Student: The target is a DUF721 domain-containing protein from Arcobacteraceae.

Target sequence: MKELTAYYVKKNILFKEIREIFPKELNSRKKIKIYVATSLDLKFYAIFILEQKSRFLRKNADELMNLENNLSSYVGHNFKIKELLYKGEICSKAKEYLKYNFWSVKLDFM

Starting minibinder: NHAYPLLTRREGRTIGQSVADALPGASDDEVERFLLKQGISPKDSRTIVAFWDRFRREAEAAANQ

Predicted structure:
Amino acid sequence: MKELTAYYVKKNILFKEIREIFPKELNSRKKIKIYVATSLDLKFYAIFILEQKSRFLRKNADELMNLENNLSSYVGHNFKIKELLYKGEICSKAKEYLKYNFWSVKLDFM
Amino acid sequence: NHAYPLLTRREGRTIGQSVADALPGASDDEVERFLLKQGISPKDSRTIVAFWDRFRREAEAAANQ
Repeated sequence: MKELTAYYVKKNILFKEIREIFPKELNSRKKIKIYVATSLDLKFYAIFILEQKSRFLRKNADELMNLENNLSSYVGHNFKIKELLYKGEICSKAKEYLKYNFWSVKLDFM
Repeated sequence: NHAYPLLTRREGRTIGQSVADALPGASDDEVERFLLKQGISPKDSRTIVAFWDRFRREAEAAANQ
């Protein structure tokens, strides 16, 4: 949590509310950290923190987007910002696929 | 220029803690200037700054764990 909020403060983004959602609450065994937040300008953020040894492919993007749909249902609202904070190798086509679906992908968190 | 609405006590704590995590060595004046730059009203900024010593201590205690 501390590292995450500090990361966003350095980007001039302040959250008035942020909380962790555990993957088990979304019926997922994926090793991923999930946060929901509300910025000062009242935008809902869905933040996913993922590190994996295997290359991130289109199938991983599909799984992530499905997980975000479940997250939206769980918290009862949609997200203006869907952000992946990723460490590892990522296929450029998978990255563009996420961006086409209105995801933000950052490689500088970890 | 101060278009941000009044913050609740809970919101002020969340913001204050986040700033303390990112800027642990900042003075009261530095924190106030930072909050004003983010668009937080002068009133809300002074409220957060009034609790700055507490946010600093909490952030420092967490960093030592």

Tutor: Every structure and every effect on binding here is a computational prediction, not a measurement.

Student: What does Thr14→Ser do in the binder?

Tutor: Computed binding goes down sharply. Thr14, in helix 1, rests against the target's Lys16 and hydrogen-bonds to its backbone, whereas the serine candidate has no reliable placement. Serine keeps the hydroxyl, so threonine's methyl group may help with packing or orientation.

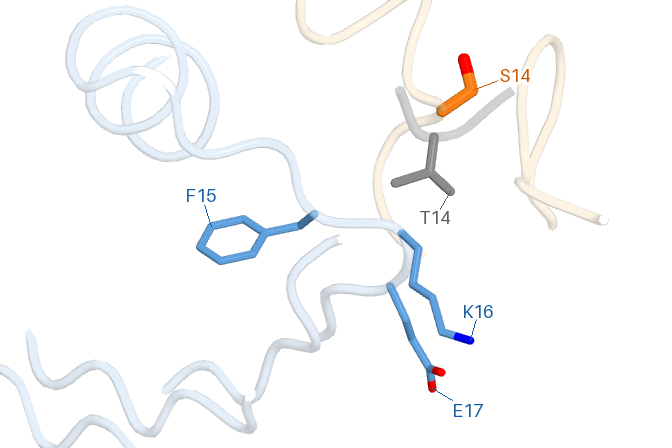
Thr14→Ser, with the old side chain gray, the new one orange, and target Phe15, Lys16 and Glu17 blue. The close-ups each come from a single predicted structure, whose polar contacts are dashed; a bond that most other predictions lack is treated as absent in the text.

Student: And Leu6→Ile?

Tutor: It is predicted to bind far worse. This loop leucine has no consistent target contact, yet with isoleucine the binding arrangement becomes uncertain. The contacts don't explain why.

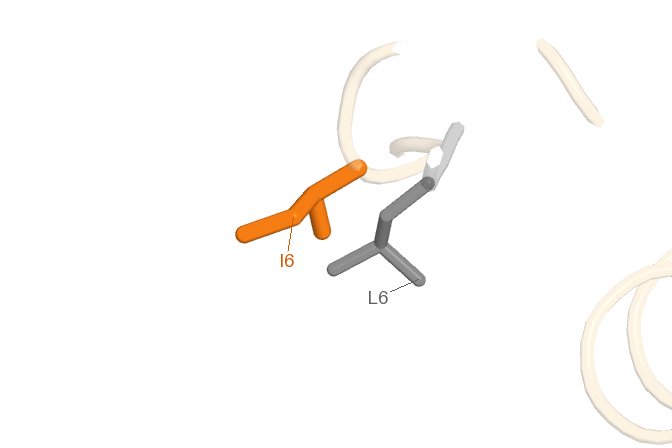
Leu6→Ile, with the candidate laid onto the parent's pose.

Student: What about Leu23→Tyr?

Tutor: Computed binding goes up greatly, and this becomes the parent sequence. Leu23, in a loop, makes no lasting contact, but tyrosine lies against Val9 and Lys10 on a target helix. Its broad ring plausibly suits valine and the hydrocarbon part of lysine. Binder Tyr4, Ile15 and Ala22 also gain contacts with target Asp41, Lys16 and Lys10, respectively.

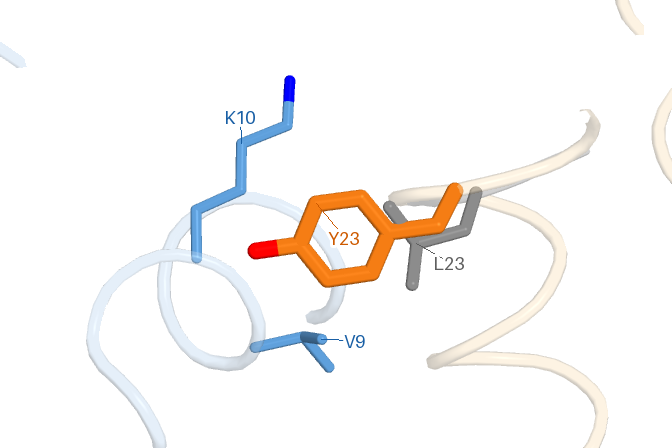
Leu23→Tyr beside target Val9 and Lys10.

Student: How does Gln38→Ser fare?

Tutor: It is predicted to be tolerated, with no real gain, so the parent sequence stays. Gln38, in helix 2, leans on target Leu14, while serine only grazes Leu14 and Leu40. The glutamine's contact seems dispensable.

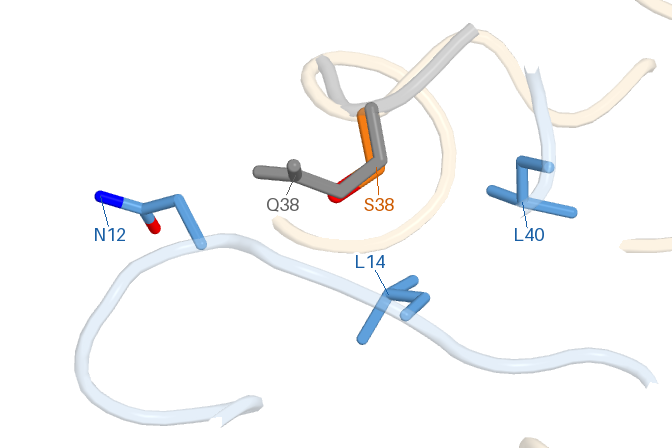
Gln38→Ser with target Asn12, Leu14 and Leu40.

Student: What happens with Ile15→Leu?

Tutor: This candidate is expected to be a much weaker binder. Ile15, in helix 1, meets target Lys16 and Leu40. Leucine keeps both and adds Leu14 and Phe15, so the contacts alone don't explain the loss. Isoleucine's particular shape may matter.

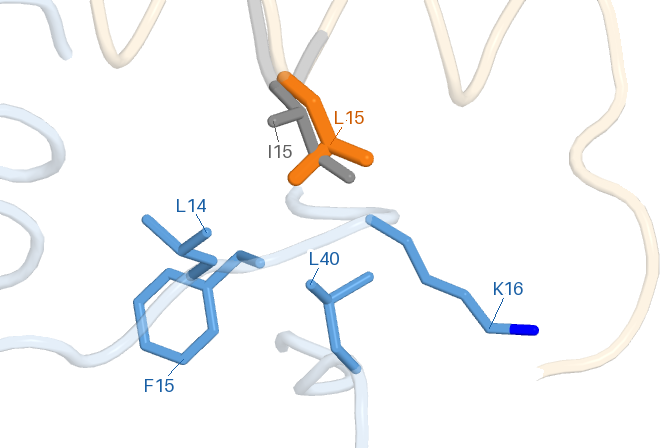
Ile15→Leu among target Leu14, Phe15, Lys16 and Leu40.

Student: And Tyr23→Phe?

Tutor: Computed binding goes down. Both rings touch target Val9 and Lys10. The hydroxyl is the only difference, so it appears useful, though no specific contact accounts for that.

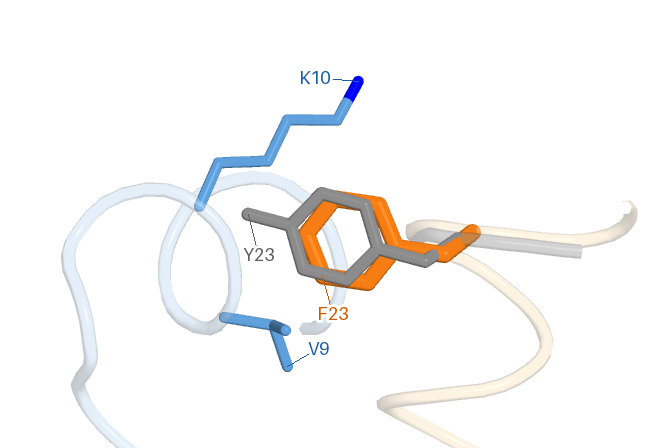
Tyr23→Phe beside target Val9 and Lys10.

Student: What does Phe34→Tyr do?

Tutor: Computed binding is essentially unchanged, and the parent sequence keeps phenylalanine. Phe34, in helix 2, sits against target Val9 and Leu14. Tyrosine retains Leu14 and hydrogen-bonds to the target's Asn12 and Val9 backbone. Those bonds may only repay the cost of taking the hydroxyl out of water.

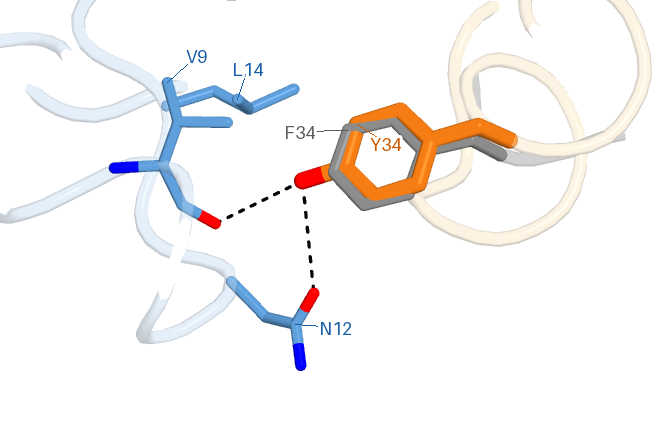
Phe34→Tyr with target Val9, Asn12 and Leu14.

Student: How about Ile15→Arg?

Tutor: The change is predicted to be very damaging. Isoleucine's packing against target Lys16 and Leu40 gives way to a complex that cannot be modelled with confidence. A positive charge probably fits poorly beside lysine and leucine, though the Leu15 candidate suggests that shape matters too.

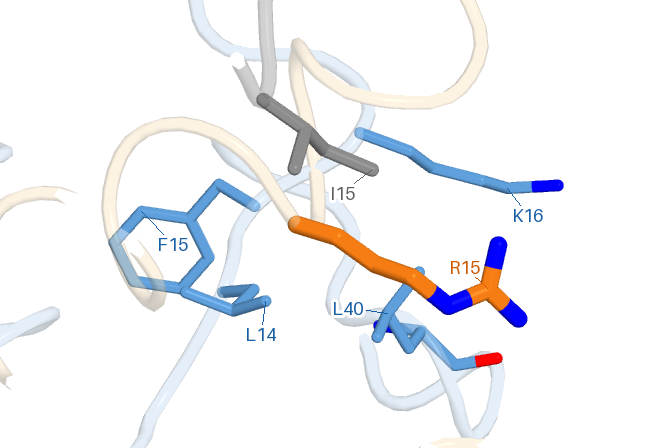
Ile15→Arg laid onto the parent's pose, with target Leu14, Phe15, Lys16 and Leu40.

Student: And Phe34→His?

Tutor: It is predicted to bind much worse. Histidine keeps target Val9 but loses Leu14, and binder Tyr23 loses target Lys10. The smaller, more polar ring seems unable to cover the hydrophobic surface that phenylalanine and tyrosine both reach.

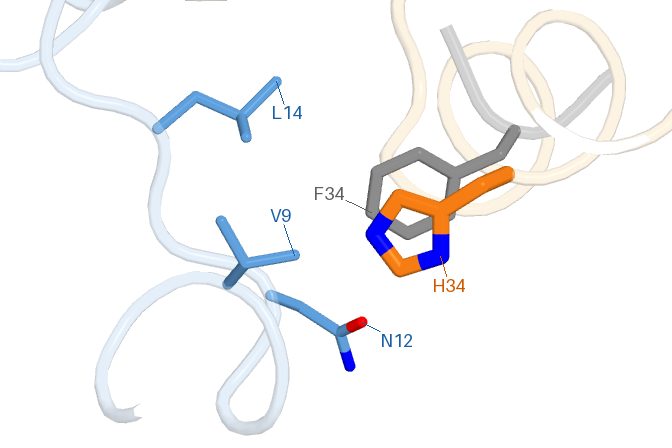
Phe34→His with target Val9, Asn12 and Leu14.

Student: What comes of Gln38→Leu?

Tutor: This candidate is expected to be a weaker binder. Leucine touches target Asn12 as well as Leu14, but binder Phe34 loses its own contact with Leu14. The branched side chain may disturb a more valuable neighbor.

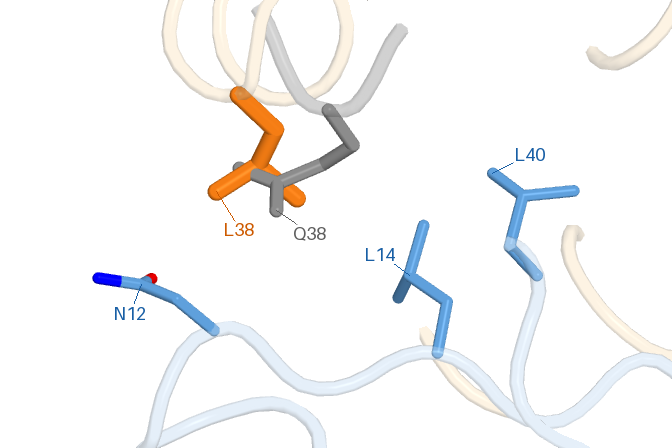
Gln38→Leu with target Asn12, Leu14 and Leu40.

Student: What about Thr14→Glu?

Tutor: Computed binding goes down steeply. Threonine lies against target Lys16, but with glutamate the binder shifts and the new side chain only brushes target Asn12. Binder Ile15 also loses target Lys16 and Leu40. A nearby lysine does not guarantee a salt bridge, and as with serine, the likely problem is losing threonine's compact, branched shape.

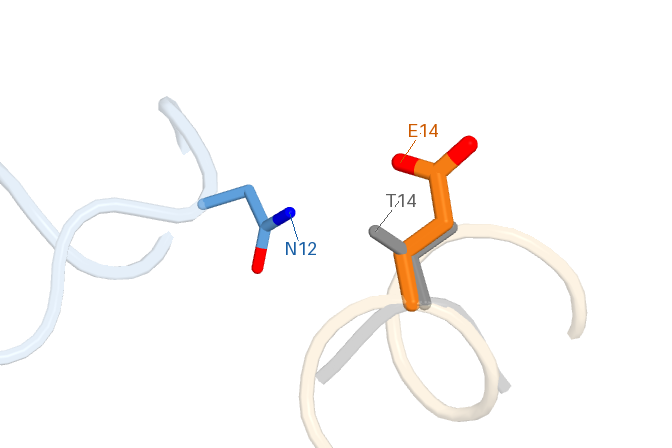
Thr14→Glu near target Asn12, with the old binder laid onto the new pose.

Student: How does Val19→Ile turn out?

Tutor: It is predicted to be highly damaging. Val19, in helix 1, nestles against target Val9, whereas isoleucine only skims Val9 and Leu14. There may be no room for the extra carbon without loosening the fit.

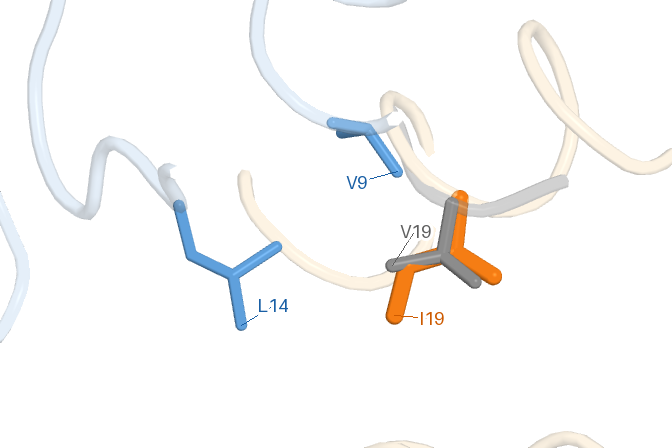
Val19→Ile beside target Val9 and Leu14.

Student: And Gln38→Trp?

Tutor: That candidate is predicted to bind far worse. Where glutamine meets only target Leu14, tryptophan also reaches Asn12 and Leu40 and hydrogen-bonds to the Asn12 backbone. Those additions don't explain the drop, but alongside the serine and leucine results, they suggest that hydrophobic bulk is unwelcome here.

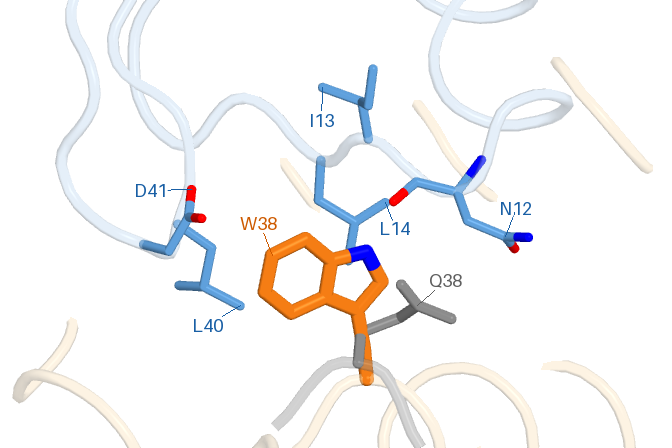
Gln38→Trp among target Asn12, Ile13, Leu14, Leu40 and Asp41.

Student: What does Asp28→Leu do?

Tutor: It is predicted to be advantageous, and it joins Tyr23 in the parent sequence. Neither residue at this helix 2 position touches the target consistently. Elsewhere, target Leu40 gains a contact with binder Leu7 and loses one with binder Ile15. The effect is presumably indirect, perhaps through leucine's greater preference for helices.

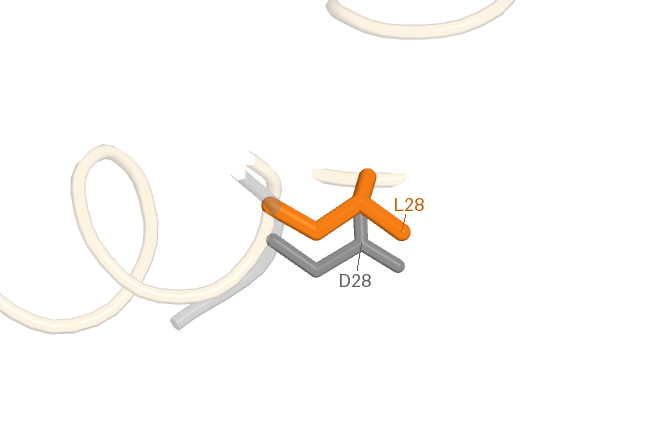
Asp28→Leu, with no target residue close enough to draw.

Student: How about Leu7→Ser?

Tutor: Computed binding goes down a long way. Leu7 reaches from a loop to target Lys16 and Leu40, and serine holds neither. Binder Ser18, Tyr23 and Phe34 also lose target Thr5, Lys10 and Leu14, respectively. Binder Ile15 regains target Leu40, and binder Gln38 hydrogen-bonds to target Asn12, apparently without compensating. Leu7 seems to be a hydrophobic anchor.

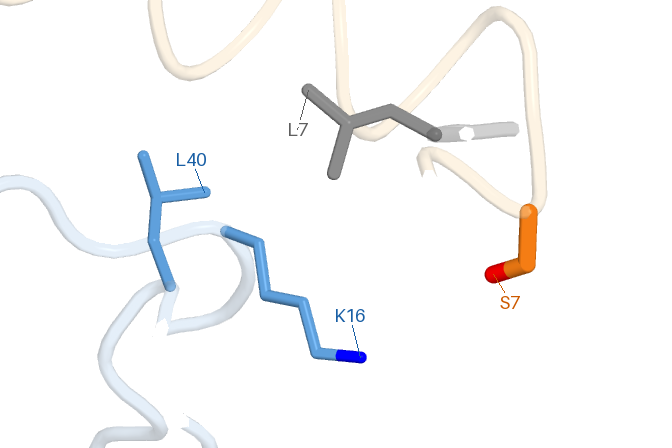
Leu7→Ser beside target Lys16 and Leu40.

Student: And Tyr4→Trp?

Tutor: It is predicted to bind about equally well and is not carried forward. Tyr4, in a loop, touches target Leu40 and Asp41, while tryptophan finds no regular partner. Those contacts probably contribute little.

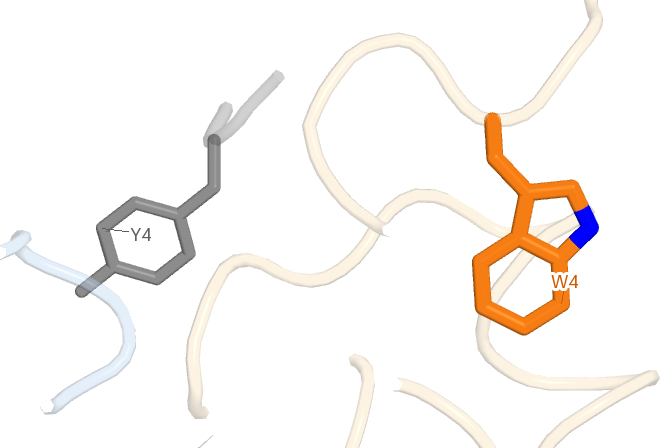
Tyr4→Trp, with the old binder laid onto the new pose.

Student: Which sequence comes out best overall?

Tutor: The one carrying Leu23→Tyr and Asp28→Leu. It is expected to be a much stronger binder than the starting design, and its interface is modelled with confidence.

Final sequence: NHAYPLLTRREGRTIGQSVADAYPGASLDEVERFLLKQGISPKDSRTIVAFWDRFRREAEAAANQ

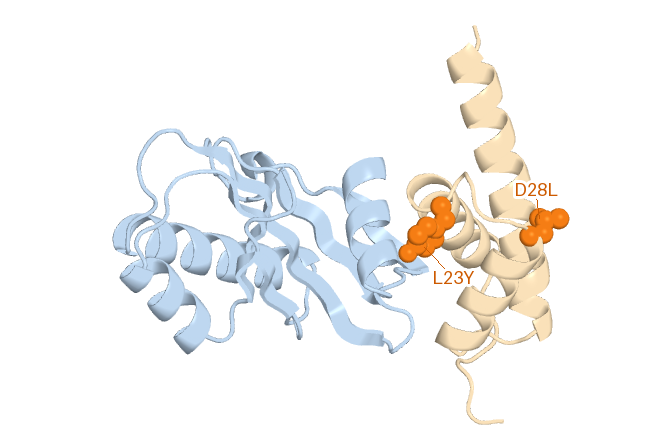
The whole final complex, with the target pale blue, the binder pale orange, and Leu23→Tyr and Asp28→Leu as orange spheres.

Student: So what does this target want from a binder?

Tutor: The predictions favor closely fitted packing in two areas. Around target Val9, Lys10 and Leu14, they favor a binder with tyrosine at 23, valine at 19, and phenylalanine or tyrosine at 34. Around target Lys16 and Leu40, they favor leucine at 7, threonine at 14 and isoleucine at 15. Binder Glu11 also forms a salt bridge with target Lys16, though no candidate tests its value. Away from the contacts, leucine is preferred at binder positions 6 and 28, while position 4 accepts tyrosine or tryptophan.

They also favor keeping binder position 38 polar, as glutamine or serine, and avoiding leucine or tryptophan there. Other things to avoid are serine at 7, glutamate at 14, arginine at 15 and histidine at 34. Even conservative swaps at 6, 14, 15 and 19 sharply lower computed binding, and extra contacts are no substitute for a side chain that fits.